# Side-chain changes in a nanobody against gluconokinase

The target was a gluconokinase from Azospirillaceae, an enzyme that phosphorylates gluconate. The site comprised a helix, the loop and strand following it, and a second helix near the C-terminus.

Target sequence: MNGSSSAPVPGMPPGSPASPSAPSSGDAGPPIVVVMGVAGCGKSSVGQTLALALGLGFVEGDVHHPPANIAKMSSGIPLTDADRDGWLGTLAGFIAEADREGRGLVVACSALKRRYRDRLRGGAKRVVFLHLHGDKALIASRMGARSSHFMPMALVDSQFADLEMPGPDEAVLSYEVTLAVESIVADAHARLTGGDKKSGGTP

Starting nanobody sequence: QLQLVESGGGLVQAGGSLRLSCTASGSFGNAGWFRQGPGKEREFVAYISSDGDIKYYADSVKGRFTISRDNAKNTLYLQMNSLKSEDTAVYYCAAREPGSVNDIVWGKGTRVTVSS

This is the structural model for those sequences.
Amino acid sequence: MNGSSSAPVPGMPPGSPASPSAPSSGDAGPPIVVVMGVAGCGKSSVGQTLALALGLGFVEGDVHHPPANIAKMSSGIPLTDADRDGWLGTLAGFIAEADREGRGLVVACSALKRRYRDRLRGGAKRVVFLHLHGDKALIASRMGARSSHFMPMALVDSQFADLEMPGPDEAVLSYEVTLAVESIVADAHARLTGGDKKSGGTP
Amino acid sequence: QLQLVESGGGLVQAGGSLRLSCTASGSFGNAGWFRQGPGKEREFVAYISSDGDIKYYADSVKGRFTISRDNAKNTLYLQMNSLKSEDTAVYYCAAREPGSVNDIVWGKGTRVTVSS
């Protein structure tokens, strides 16, 4: 969704792309963005750049895994839904806190399944997902450049198998990973603050 | 706690140049410049990643301003060329501590006034 750090212009009601938000809460204030996608797609680079440009905090989801999950991933074993439950709860807690406090936040989290995205949203209406997607072979090559083990391909396969593409009812911005980080961030930044028509006044 | 001190602000005529510096008390992560003009909200100006590989600029300054960093000196720079009256603002350095996932550390700002 388009959001702005200028005047507190809330998000849109359904079917109205530029309206102020709902009366009760949630739509006023800076955006909450979850940068999602498979491992190796650039979530951290995009997320950190976007977060600073928006003047928001950044949460690297991977550092919040419990030790058991870290051990599993280090062994090349994909995580199950049960393995992710506590981890998603922790990240959802950060999002819920930001929402309650009227703060924005950027979170890097794979968020591959619809159920995970629903968990992260919780009751917060200001959450927008930013999906970084790309060809499996390209993403695998990026992971291979950081590791020469067979394990990166098996992990990539598992994550693509888990990926449930965001539905049309989800608030999602989508970008190809072949785009430069700066280009992705420029477009997302504009859309997240672009409720400010004419704010730039550029000739 | 990371501390940031800006310097280099001042009065300059339109079309002129200034270079802002931001000295950090230690190593810092991803960083940027923001500004707040008279009667306006604080706005993003420029970003640089911790290793310098990613730079990103607001449309209003693209092509005129250059962000850079010298990690050996714990210093962030903003070279401002072809200044316009619209660039008049208090300029703020912003940075994260290395590895931080939380808040942005802000400097106290340095004033830039562009006279026509």

All structures and binding effects described here were computed, not measured. Numbering is sequential along each chain and follows no antibody scheme.

Initially, binder Tyr47 lay against target Thr49 and Leu52, while binder Tyr56 bridged both helices. Binder Asn30, Arg96 and Val101 formed hydrogen bonds to target Gln48, Leu56 and Phe58, respectively. Each step modified the running best, at first the starting design.

## Step 1: N102R

With N102R, recognition of the target was predicted to deteriorate sharply. Binder Asn102 had only grazed target Gly57 and Phe58, and the variant could not be placed reliably. A long, charged arginine may fit poorly beside this strand. The change was dropped.

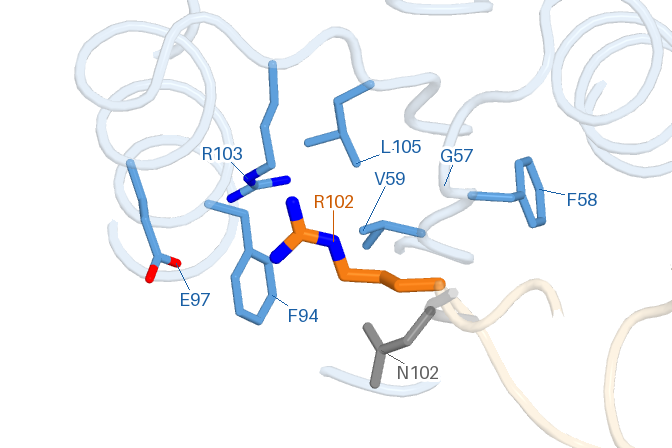
N102R laid onto the earlier pose near target Gly57, Phe58 and Val59, with the old side chain gray, the new one orange and target residues blue. These views use one predicted model apiece and draw its polar contacts as dashes; the text counts only contacts that most of the models share.

## Step 2: K55N

Carrying K55N, the binder was expected to bind less readily. Lysine and asparagine both made only marginal contact with target Glu182, so the contacts did not explain the loss, although the pose shifted. Binder Lys55 was retained.

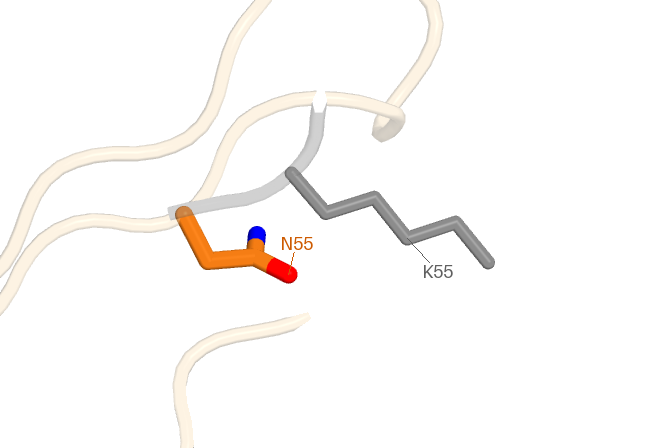
K55N, with no target residue near enough to be drawn.

## Step 3: Y56W+N102Y

The predicted effect of Y56W+N102Y on binding was strongly negative. Binder Tyr56 had rested against target Thr49, Ala53, Val185, Ala186 and His189, hydrogen-bonding to the last, whereas binder Asn102 had been peripheral. No dependable pose emerged. Either larger side chain may have crowded the interface, and both were discarded.

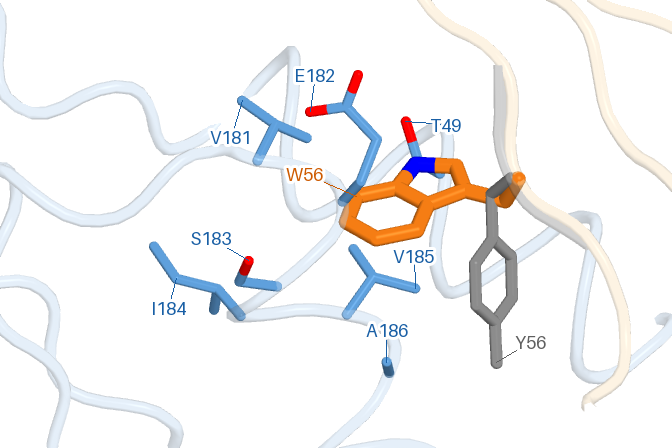
Y56W laid onto the earlier pose near target Thr49, Glu182, Val185 and Ala186.

## Step 4: Y56I

Next to the running best, the Y56I variant was predicted to bind far worse. In a shifted pose, isoleucine met target Thr49, Glu182 and Val185 but lacked tyrosine's contacts with Ala53, Ala186 and His189, including the hydrogen bond. Binder Phe34 gained target Ala53, while binder Arg96 left target Gly57. A short, branched side chain probably could not span the helices as the ring had. Tyrosine was retained.

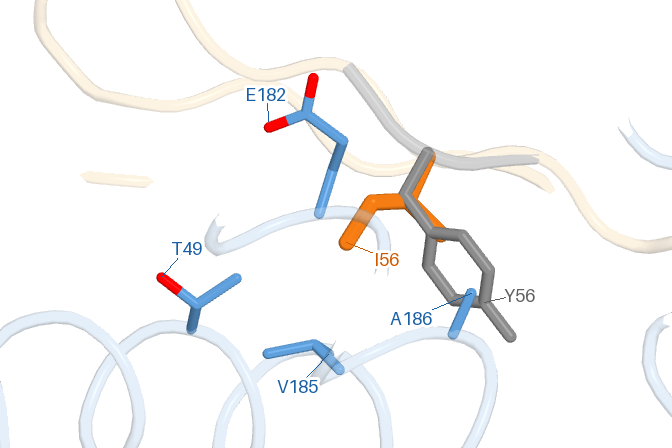
Y56I near target Thr49, Glu182, Val185 and Ala186, with the old binder laid onto the new pose.

## Step 5: Y47W+V101L

The Y47W+V101L variant showed a large loss of predicted affinity. Binder Tyr47 had covered target Thr49 and Leu52, and binder Val101 had bonded to target Phe58, backbone to backbone. The variant's placement was uncertain. Tryptophan may have been too bulky against the helix, but its effect could not be separated from leucine's. Neither was kept.

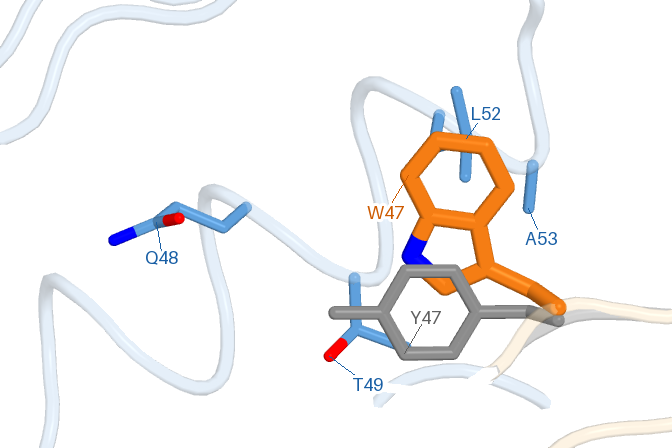
Y47W laid onto the earlier pose near target Gln48, Thr49, Leu52 and Ala53.

## Step 6: Y56H

The computed binding outlook for Y56H was strongly negative. No reliable complex replaced the one in which binder Tyr56 bridged the helices, and the change was dropped. Histidine is aromatic but smaller and more polar. Together with the isoleucine result, this suggested that the largely nonpolar patch favored tyrosine's reach and broad ring.

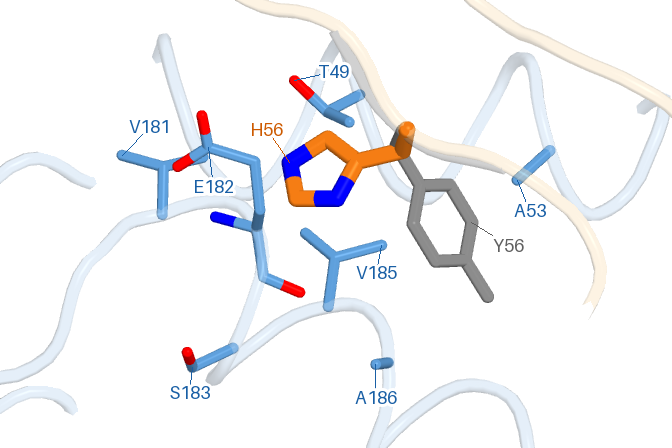
Y56H laid onto the earlier pose near target Thr49, Ala53, Val185 and Ala186.

## Step 7: G99S

With G99S, recognition of the target was predicted to improve. Neither residue made lasting contact with the target, but the pose shifted: binder Phe34 reached target Ala53, and binder Arg96 moved off target Gly57. Serine is less flexible than glycine and may have acted indirectly by restraining the binder's loop. This variant became the running best.

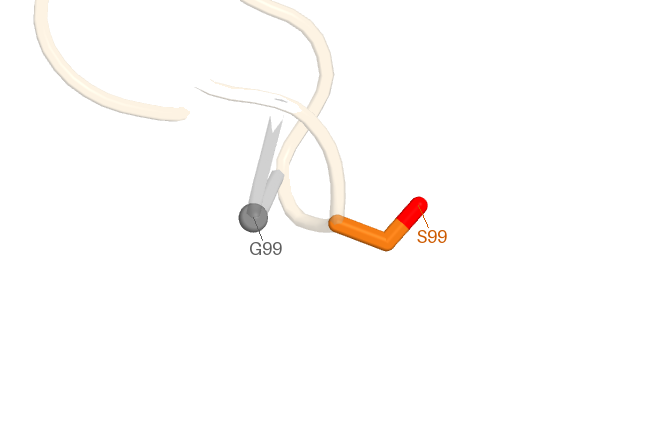
G99S, with no target residue near enough to be drawn.

## Step 8: R96N

Carrying R96N, the binder was expected to bind much less readily. Binder Arg96 had hydrogen-bonded to the backbone of target Leu56, and the variant had no well-defined placement. Asparagine can also donate hydrogen bonds, but may have lacked the reach or geometry for this one. The change was discarded.

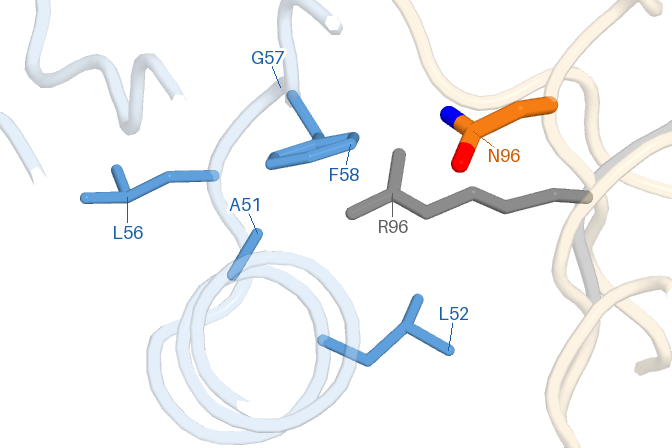
R96N near target Ala51, Leu52, Leu56 and Gly57.

## Step 9: N102R

The predicted effect of N102R, now alongside G99S, was again strongly negative. Binder Asn102 had brushed target Gly57, Phe58 and Val59, and arginine left the pose unresolved. The repeat suggested that even this lightly engaged position restricted size or charge. Asparagine stayed.

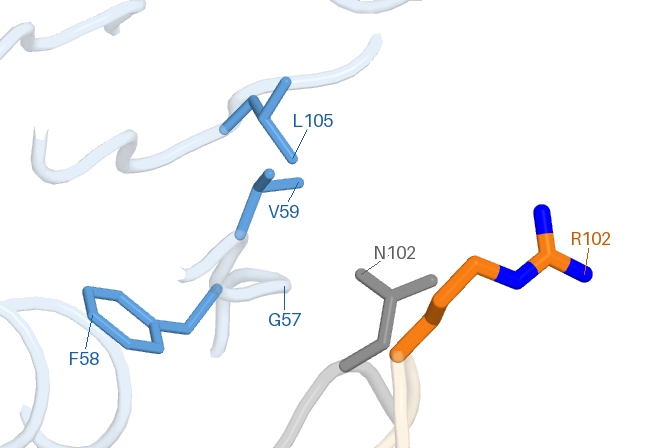
N102R laid onto the earlier pose near target Gly57, Phe58, Val59 and Leu105.

## Step 10: D53S

Next to the running best, the D53S variant was predicted to bind worse. The change removed a negative charge and the pose shifted, but neither residue touched the target consistently, leaving the loss unexplained. Binder Asp53 was retained.

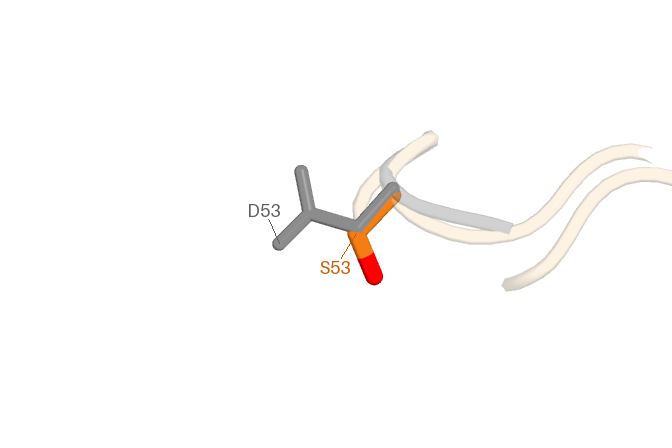
D53S, with the old binder laid onto the new pose and no target residue near enough to be drawn.

## Step 11: N30Q

The N30Q variant showed a gain in predicted affinity. Glutamine preserved asparagine's hydrogen bond to target Gln48 and also lay against that residue. As the pose shifted, binder Tyr47 reached target Gln48 too, and binder Arg96 regained target Gly57. The extra methylene probably added contact surface while keeping the amide available. The change joined G99S in the running best.

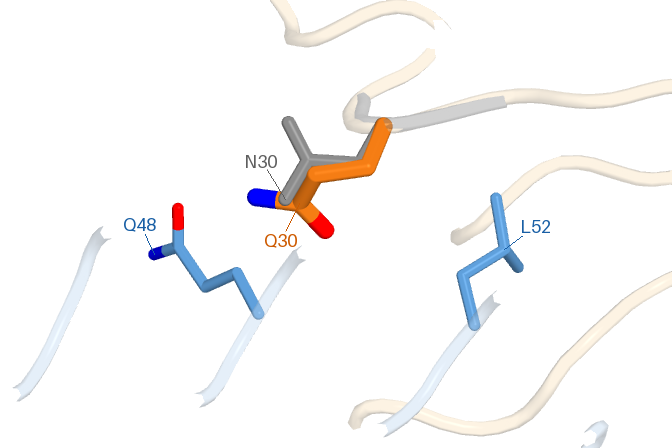
N30Q near target Gln48 and Leu52, with the old binder laid onto the new pose.

## Step 12: R96M

The computed binding outlook for R96M was strongly negative. Binder Arg96 had bonded to the backbone of target Leu56 and leaned on Gly57, whereas the variant could not be positioned with confidence. Methionine is long, but its side chain has no hydrogen-bond donor, which may have contributed. It was not kept.

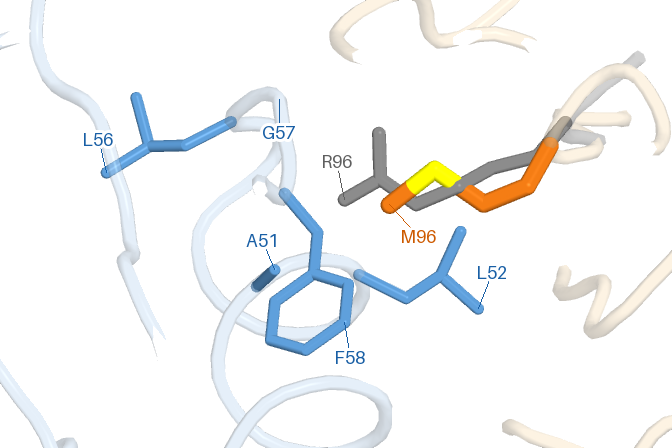
R96M near target Ala51, Leu52, Leu56 and Gly57.

## Step 13: Y47R+R96Q

With Y47R+R96Q, recognition of the target was predicted to deteriorate severely. The pair replaced both the ring covering target Gln48, Thr49 and Leu52 and the arginine engaging target Leu56 and Gly57. No credible pose resulted. A charge beside nonpolar Leu52 or a disrupted backbone bond could each have been responsible. Both changes were dropped.

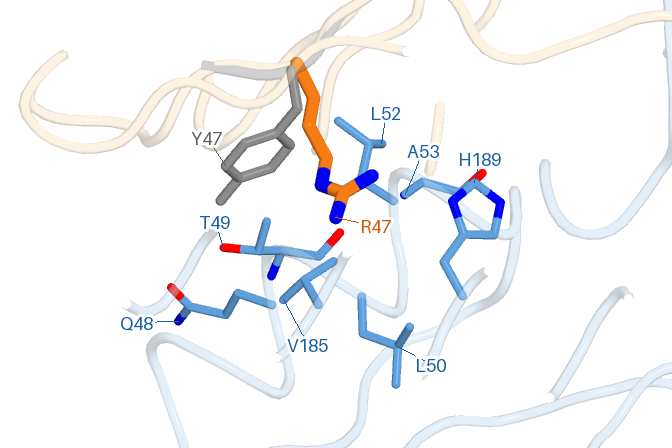
Y47R laid onto the earlier pose near target Gln48, Thr49, Leu52 and Ala53.

## Step 14: R96H+V101P

Carrying R96H+V101P, the binder was expected to bind more readily. Binder His96 kept the hydrogen bond to the backbone of target Leu56 and exchanged contact with Gly57 for Ala51 and Leu52. Binder Val101 had by then no persistent partner, whereas proline met target Phe94.

In the shifted pose, binder Phe34 reached target Leu52, and binder Ser100 settled against target Glu60 and bonded to its backbone. The compact imidazole may have suited the end of the helix while proline stiffened the binder's loop, but neither could be credited alone. Both entered the running best.

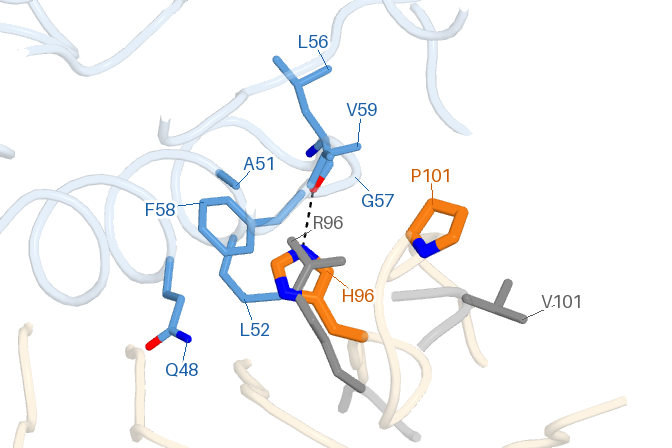
R96H+V101P near target Ala51, Leu52, Leu56 and Phe58.

## Step 15: Q30I+Y56N

The predicted effect of Q30I+Y56N on binding was strongly negative. Binder Gln30 had contacted target Gln48, and binder Tyr56 had covered target Thr49, Ala53, Glu182, Val185 and Ala186. The variant gave no trustworthy pose. Earlier steps made loss of the tyrosine a plausible cause, though isoleucine may also have contributed. Neither change was kept.

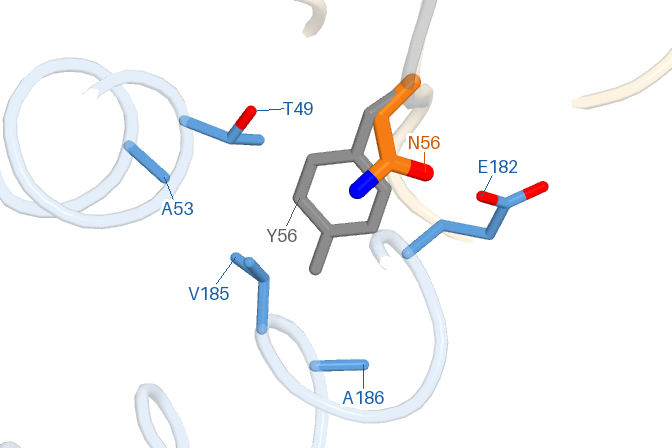
Y56N laid onto the earlier pose near target Thr49, Ala53, Glu182, Val185 and Ala186.

## Step 16: H96Q

Next to the running best, the H96Q variant was predicted to bind far worse. Binder His96 had combined packing against target Ala51 and Leu52 with the bond to Leu56, and glutamine left the placement uncertain. As with asparagine, a donor alone seemed insufficient, perhaps because an amide lacks the broader flat group of histidine or arginine. Histidine stayed.

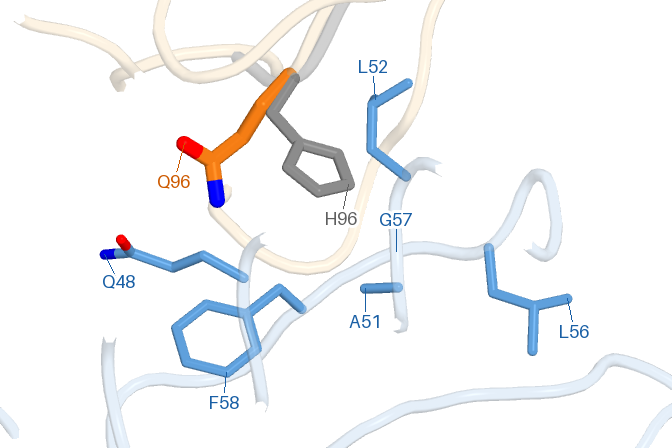
H96Q laid onto the earlier pose near target Ala51, Leu52 and Leu56.

## Step 17: A31V+S100N

The A31V+S100N variant showed a large loss of predicted affinity. Binder Ala31 had only skimmed target Leu52, while binder Ser100 had hydrogen-bonded to target His64 and the backbone of Glu60. The variant could not be placed reliably. Asparagine may have disturbed those bonds, or valine may have crowded its surroundings. Both were discarded.

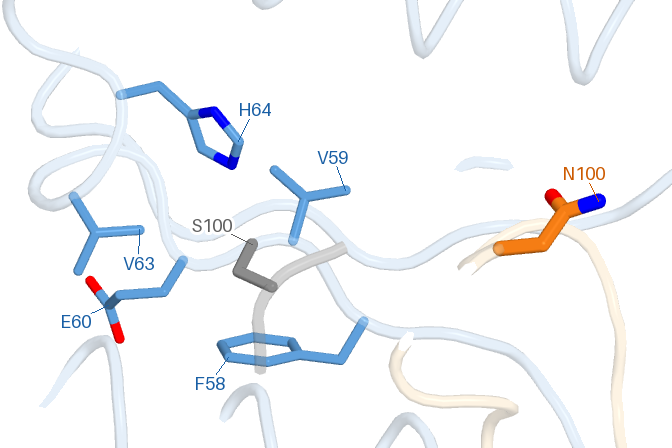
S100N laid onto the earlier pose near target Glu60, Val63 and His64.

## The design with N30Q+R96H+G99S+V101P

The best design overall carried these four changes. It had a confidently modelled interface and was predicted to bind far better than the starting nanobody.

Final sequence: QLQLVESGGGLVQAGGSLRLSCTASGSFGQAGWFRQGPGKEREFVAYISSDGDIKYYADSVKGRFTISRDNAKNTLYLQMNSLKSEDTAVYYCAAHEPSSPNDIVWGKGTRVTVSS

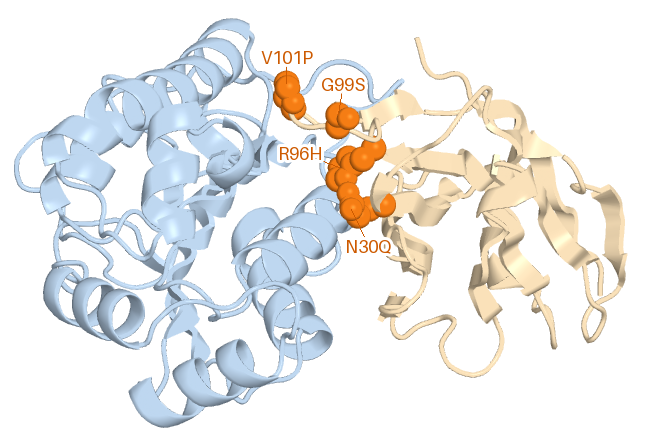
The final complex, with the target pale blue, the binder pale orange and the side chains changed by N30Q+R96H+G99S+V101P as orange spheres.

## What the target favored in a binder

The predictions favored aromatic cover for the target's helices. Binder Tyr56 bridged target Thr49 and Ala53 to Glu182, Val185 and Ala186, while binder Tyr47 covered target Gln48, Thr49 and Leu52 and hydrogen-bonded to Thr49. Binder Phe34, Phe44, Ile104 and Trp106, none of them varied, extended this surface over the stretch from target Leu52 to Leu56.

Around this core, they favored polar groups of particular reach and shape: glutamine at binder position 30 against target Gln48, and histidine or arginine at binder position 96 for the backbone of target Leu56. In the binder's loop, Ser99 was preferred to glycine, and Pro101 was favored in combination with His96. Binder Ser100 engaged target Glu60 and His64, and binder Asn102 paired with the backbone of target Phe58.

On the binder, the predictions argued against isoleucine or histidine at 56, asparagine, methionine or glutamine at 96, and arginine at 102, and less strongly against K55N and D53S. Replacing Tyr47 or enlarging Ser100 also appeared risky, although that evidence came only from paired changes.